The target was a CASTOR ACT domain-containing protein from Williamsia muralis, possibly just one domain of it: MVVTSLTIEIVPQRIALLDGEFKIEHTSSGVEMHGALDDLMVARSPEGTTRVRRAEPDEGDRWLAFYSGGSAHGLDEPGMTVSIAAPLSASGCPIFVVSTAEADVVLVPSAELDRACAALRSVGHIVSA

The starting design was a 63-residue minibinder: GYTIENTDPDVITVIVENDNGKTLRVTALKENVKRIGFYEDDDVTFLTILLKDGRANIFVLRK

Predicted structure:
Amino acid sequence: MVVTSLTIEIVPQRIALLDGEFKIEHTSSGVEMHGALDDLMVARSPEGTTRVRRAEPDEGDRWLAFYSGGSAHGLDEPGMTVSIAAPLSASGCPIFVVSTAEADVVLVPSAELDRACAALRSVGHIVSA
Amino acid sequence: GYTIENTDPDVITVIVENDNGKTLRVTALKENVKRIGFYEDDDVTFLTILLKDGRANIFVLRK
Repeated sequence: MVVTSLTIEIVPQRIALLDGEFKIEHTSSGVEMHGALDDLMVARSPEGTTRVRRAEPDEGDRWLAFYSGGSAHGLDEPGMTVSIAAPLSASGCPIFVVSTAEADVVLVPSAELDRACAALRSVGHIVSA
Repeated sequence: GYTIENTDPDVITVIVENDNGKTLRVTALKENVKRIGFYEDDDVTFLTILLKDGRANIFVLRK
């Protein structure tokens, strides 16, 4: 049996599930990637380009996006992203984090929705899903 | 599931038992607790004690 524990300071936030489902794609360096205007994220790194796009109907391995918008906060406010990511990660949800200057977007696999909502609510977030 | 033991008026004790018979006993001063969260599915059980000062204690039992 493994019992683990975590203590974390929480910055309570209002979190909403964005409409629709997403795919996370990676394209290696030197390979052309075509984005779309409705992509949630396109980011370059030394390993290539990551794209978070709307999922097509019937695609597998789809993700849901939790959004912390409407909280309008400065870039120097500590603990905002960790307050969302840590309870999800502790509960065993795989996560993918996309932070913007205005808010955080944290994606979880669609199969994890119930666990994710429970984890976020348990630490004091208000979740509209 | 979980139960709450009320033997001390100043303390809340939460006892968690998962389907494998694993148990966890957590105590906290009642005056410090804002909320208790509990979740269980086929793979995980977790207990969260949210304190009034903004700290959250998350206890996870994996099946």

The site had two parts: the target's N-terminal stretch, M1 to I10, mostly a strand, and a neighboring helical surface formed by P87 to S91 and D114 to V123. The binder's last strand, G54 to R62, ran antiparallel to the target strand and paired with it through backbone hydrogen bonds. Binder residues Y39, V44, F46, T48 and L50 covered the helices, while D41 and D43 formed salt bridges with target R115. All the structures here were computed, so every effect on binding is a prediction and none was measured.

The first candidate was Y39W, at a binder tyrosine that rested against target R115 and A118. It was expected to be a weaker binder than the starting design, which remained the current lead. The tryptophan kept those contacts and reached target D114 as well, so lost contact did not explain the result. Its bulkier ring may have fitted less comfortably against this polar part of the helix.

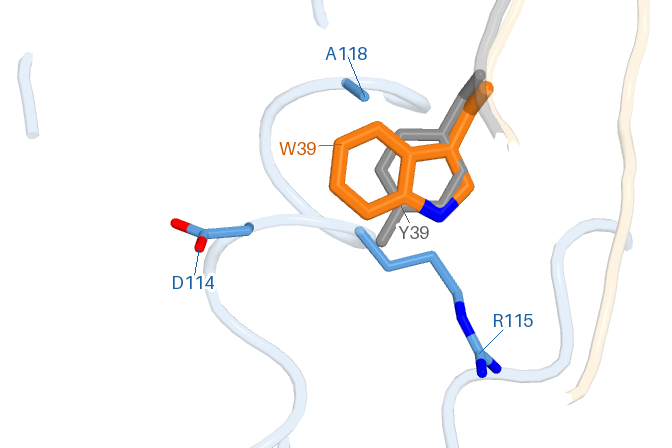
Y39W beside target D114, R115 and A118, with the old side chain in gray, the new one in orange and target residues in blue. Here and below, any dashes link polar atoms that lie close in one sampled model; the description keeps to bonds found in a majority of the models.

Next came N57E/V60T/L61V, all on the pairing strand. N57 had hydrogen-bonded to target T7, V60 had paired with T4 and touched A90, and L61 had lain against M1 and V3. This candidate was expected to be a stronger binder and became the current lead. E57 packed against T7, V61 kept the V3 contact, and T60 preserved the pairing while adding a hydrogen bond to the backbone of target A90. Threonine has nearly the shape of valine plus a hydroxyl, and both suit strands, so the gain was chemically plausible. Still, no single edit could be credited.

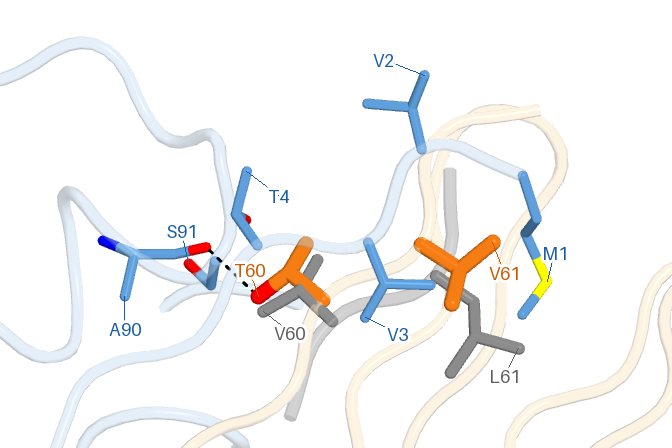
V60T and L61V with target M1, V2, V3, T4, A90 and S91.

E57A then shortened the glutamate that lay on target T7. The prediction was for a much weaker binder. Alanine only grazed target L6 and T7, and binder R55 also lost its contact with T7, although T60 picked up S91. A methyl group was probably too short to cover this face of the target strand.

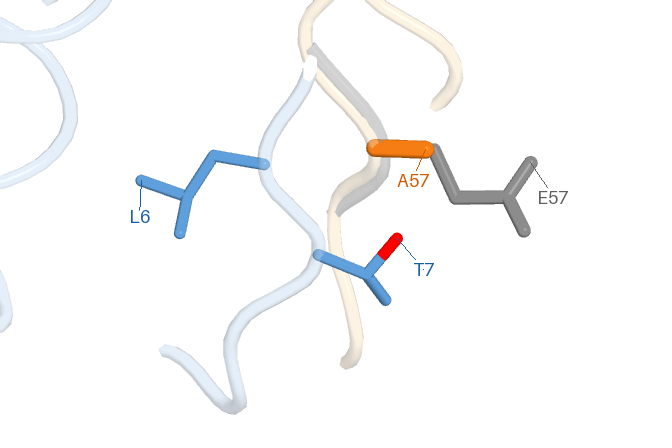
E57A next to target L6 and T7.

E57Y replaced the same T7-contacting glutamate with an aromatic ring. This too was expected to be a far weaker binder than the current lead. Tyrosine still packed on T7, but binder R55 again lost its own contact there. Simply reaching T7 was evidently not enough, and the glutamate's charge or flexibility may have mattered, perhaps in holding the nearby R55 in place.

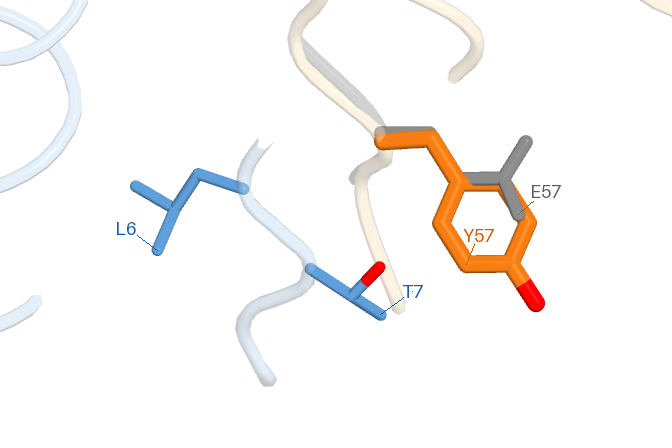
E57Y next to target L6 and T7.

On the helical side, L50F enlarged a binder leucine that sat against target V123. A much weaker binder was expected, and the complex could not be modeled with confidence. That left no new contacts to inspect, but a rigid phenyl ring may have been too big for the space that leucine filled.

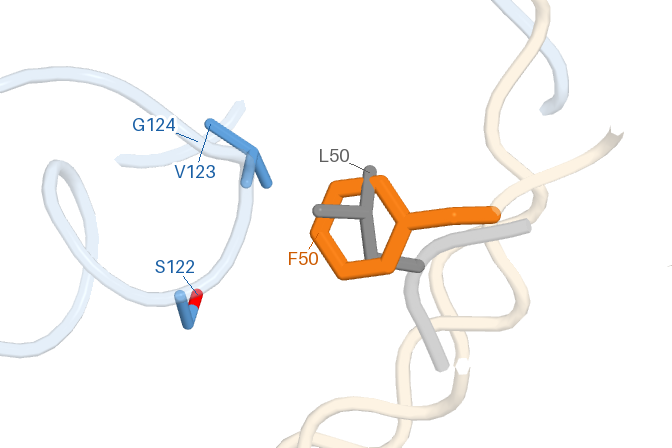
L50F near target S122, V123 and G124.

R62E reversed the charge at the end of the pairing strand, where the arginine in the current lead only brushed target S89 and G92. The candidate was expected to be a weaker binder, even though E62 made a backbone hydrogen bond with target V2. The contacts did not account for this, though a longer-range electrostatic effect was possible.

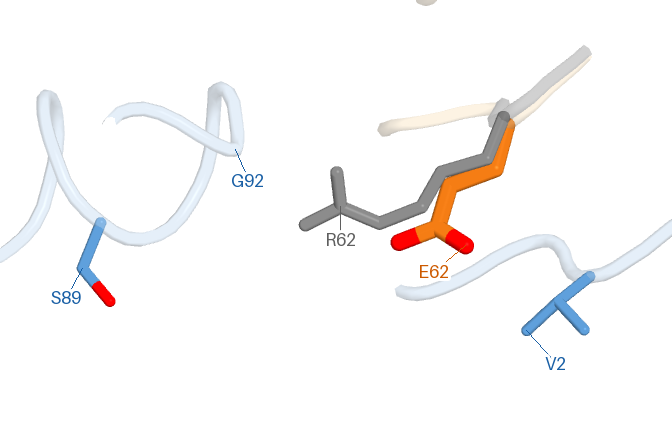
R62E with target V2, S89 and G92.

A56Q altered a binder alanine that paired with the backbone of target I8 and pointed its methyl group at V123. The result was expected to be a far weaker binder, with no reliable placement on the target. Position 56 lay where the target's strand and helix came together, so a longer polar side chain probably had nowhere to go without disturbing the pairing.

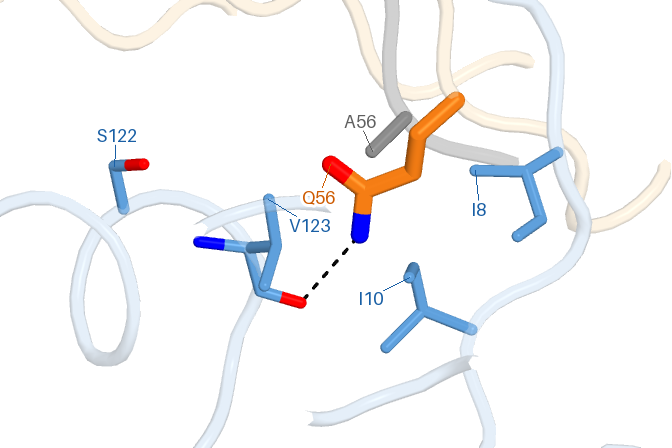
A56Q among target I8, I10, S122 and V123.

L24F changed a leucine on the binder's third strand that touched target V3. With this edit the design was expected to be a stronger binder, and it took over as the current lead. The phenylalanine covered target M1 as well as V3. Nearby, binder F59 gained contact with V3, and T60 made a further hydrogen bond with T4. The broad ring likely gave the target's hydrophobic N-terminus a better surface to settle on.

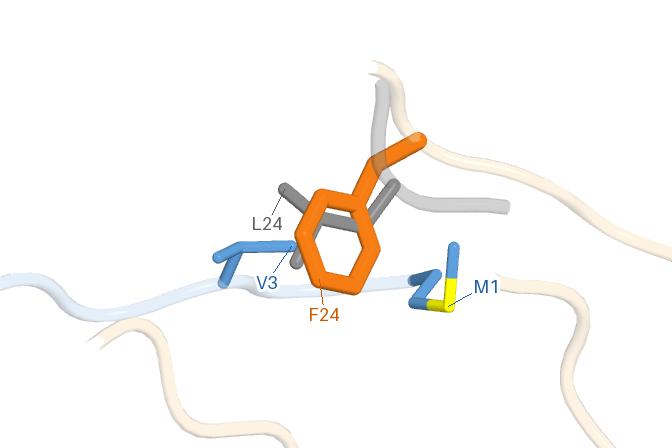
L24F against target M1 and V3.

A56K put lysine in place of the alanine that paired with target I8 and touched V123. Here the expectation was a much weaker binder, and no dependable complex emerged. Lysine and glutamine differ in charge but both far exceed alanine in length, which suggested crowding as the shared problem, perhaps with an added cost for burying a polar group.

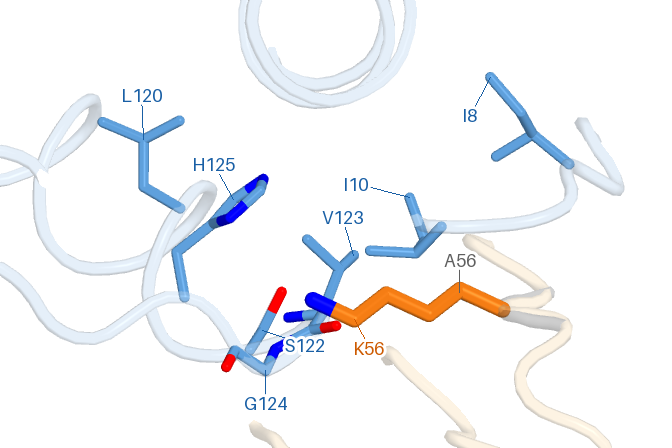
A56K laid onto the earlier design's pose, with target I8, I10, L120, S122, V123, G124 and H125.

R62A trimmed back the arginine that lightly touched target S89 and G92. Compared with the current lead, it was expected to be a weaker binder. The alanine made only glancing contact with target V2. Since both a neutral and an acidic replacement had cost something, the arginine's positive charge or length seemed to contribute more than its faint contacts implied.

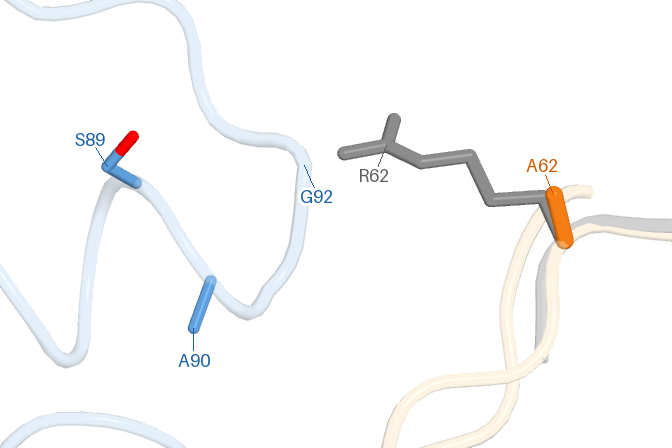
R62A near target S89, A90 and G92.

F59H swapped out a binder phenylalanine that lay over target V3 and S5. This candidate was expected to be a stronger binder, so it was carried forward as the current lead. Histidine gave up the V3 contact and hydrogen-bonded to S5. Binder R55 gained contact with target I8, while the extra bond between T60 and T4 disappeared. A polar ring was probably a better partner for the serine hydroxyl, especially with F24 already covering V3.

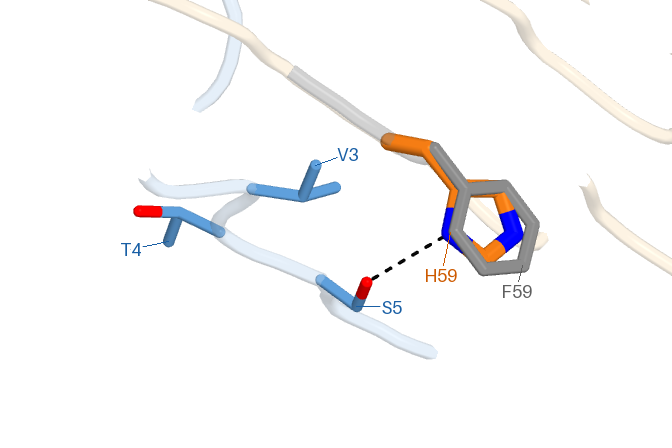
F59H with target V3, T4 and S5.

E57Y was then tried on this newer background, again replacing the glutamate that packed on target T7. Once more, a far weaker binder was expected. This time the tyrosine turned to target S5, packing on it and hydrogen-bonding to it. Binder F24 lost both M1 and V3, and although T60 gained S91, R62 came close to the like-charged target R115. The two tyrosine models differed in detail, but each suggested that the ring disturbed neighboring interactions that glutamate left intact.

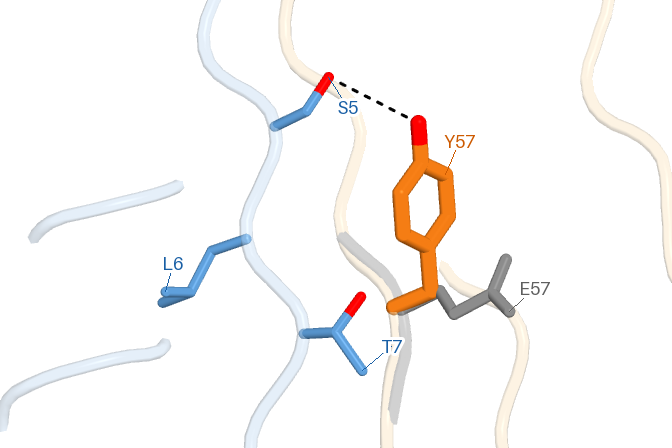
E57Y alongside target S5, L6 and T7.

F24M exchanged the ring covering target M1 and V3 for a flexible hydrophobic chain. The methionine version was expected to be a weaker binder. It touched V3 alone, as the original leucine had, which supported the idea that spanning both target residues was what made phenylalanine useful.

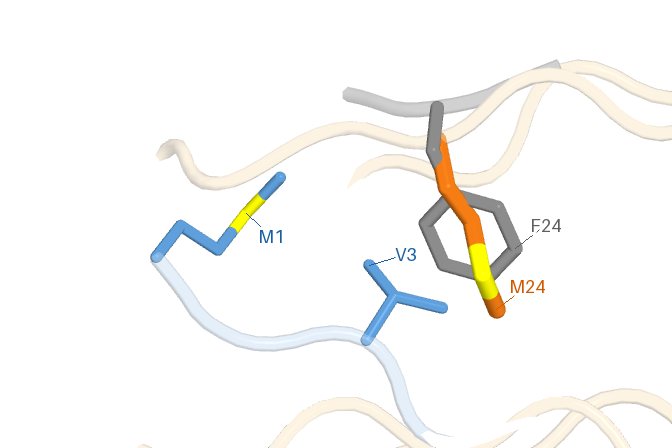
F24M against target M1 and V3.

R35E/D41W/F46Q changed the face that covered the helices. Binder R35 had hydrogen-bonded to the backbone of target R121, D41 had formed a salt bridge with R115, and F46 had nestled against S91, A118 and A119. Together the edits were expected to give a much weaker binder, and the model offered no trustworthy binding arrangement. They removed a hydrogen-bond donor, a complementary charge and a hydrophobic anchor at once, so any or all of them could have been responsible.

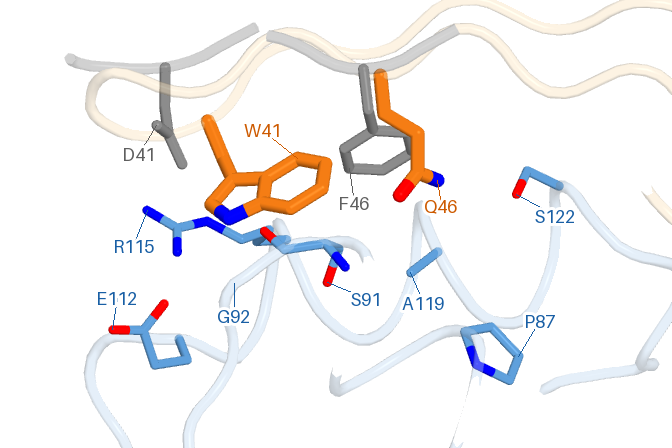
F46Q and D41W laid onto the earlier design's pose, with target P87, S91, G92, E112, R115, A119 and S122.

F24Q/Y39F/G54E was spread across the interface. F24 had covered target M1 and V3, and G54 had paired with I10. In the current lead, Y39 lay on D114, R115 and A118 and hydrogen-bonded to the R115 backbone. The combination was expected to be a far weaker binder. Q24 only skimmed V3 and S5, and F39 kept the packing without the hydrogen bond. E54 stayed paired and reached target P12, and R62 paired with V2, but binder R55 lost T7, I8 and E9. The reduced cover at position 24 fitted the methionine result, though the blame could not be divided among the edits.

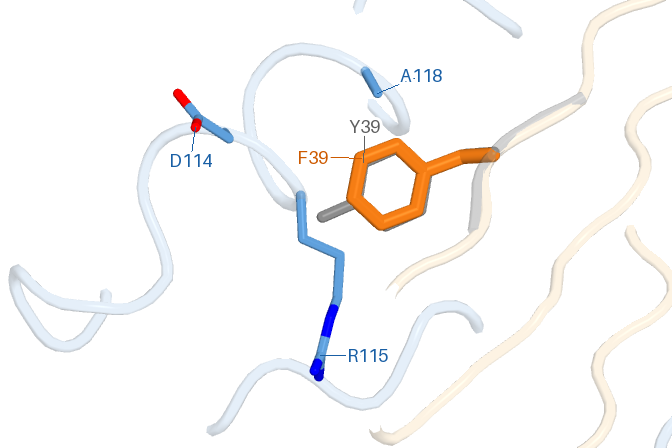
Y39F beside target D114, R115 and A118.

Y39E placed an acid where the tyrosine had packed on target D114, R115 and A118 and bonded to the R115 backbone. The prediction pointed to a much weaker binder. Glutamate touched only A118, while binder D43 lost its salt bridge, V44 lost R115 and F46 lost A118. New contacts with target M1, V2 and L6 did not compensate. Another negative charge near binder D41 and D43 and target D114 may have been unwelcome, and the missing ring probably loosened the whole patch.

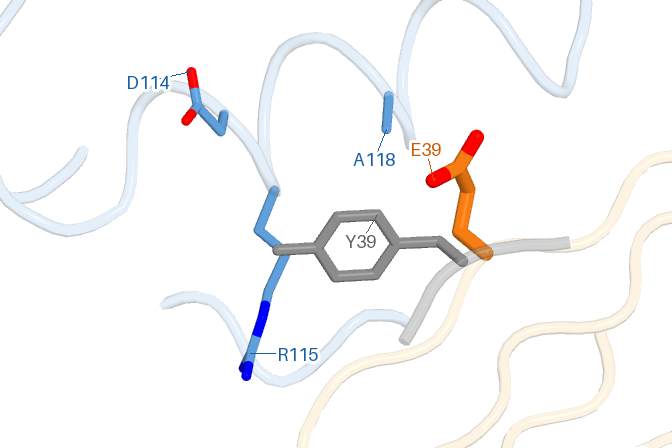
Y39E beside target D114, R115 and A118.

The best design overall carried L24F/N57E/F59H/V60T/L61V. It was expected to be a much stronger binder than the starting design, and its interface was modeled with confidence: GYTIENTDPDVITVIVENDNGKTFRVTALKENVKRIGFYEDDDVTFLTILLKDGRAEIHTVRK

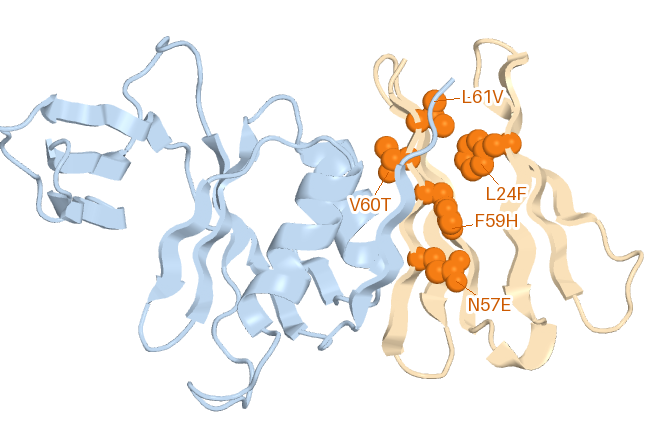
The final complex, with the target in pale blue, the binder in pale orange and the side chains that differ from the start as orange spheres.

For this target, the predictions favored a binder strand that paired with target T4, L6, I8 and I10 through positions 60, 58, 56 and 54. On its helix-facing side, they favored a small alanine at 56 and retained the hydrophobic I58. T60 added a hydrogen bond to target A90, although it was only tested together with other edits. On the opposite side, they favored glutamate at 57 over target T7, histidine at 59 to bond with S5, and phenylalanine at 24 to span M1 and V3. Arginine was preferred at 62, for reasons the contacts left unclear.

Against the helices, the preferred residues were leucine at 50 on target V123 and tyrosine at 39, with its ring on D114, R115 and A118 and a hydrogen bond to the R115 backbone. Binder F46, R35 and the D41 and D43 salt bridges looked worth keeping, though none was tested alone. The changes with the largest predicted costs as single edits, and so the clearest ones to avoid, were long side chains at 56, phenylalanine at 50, alanine or tyrosine at 57, and glutamate at 39.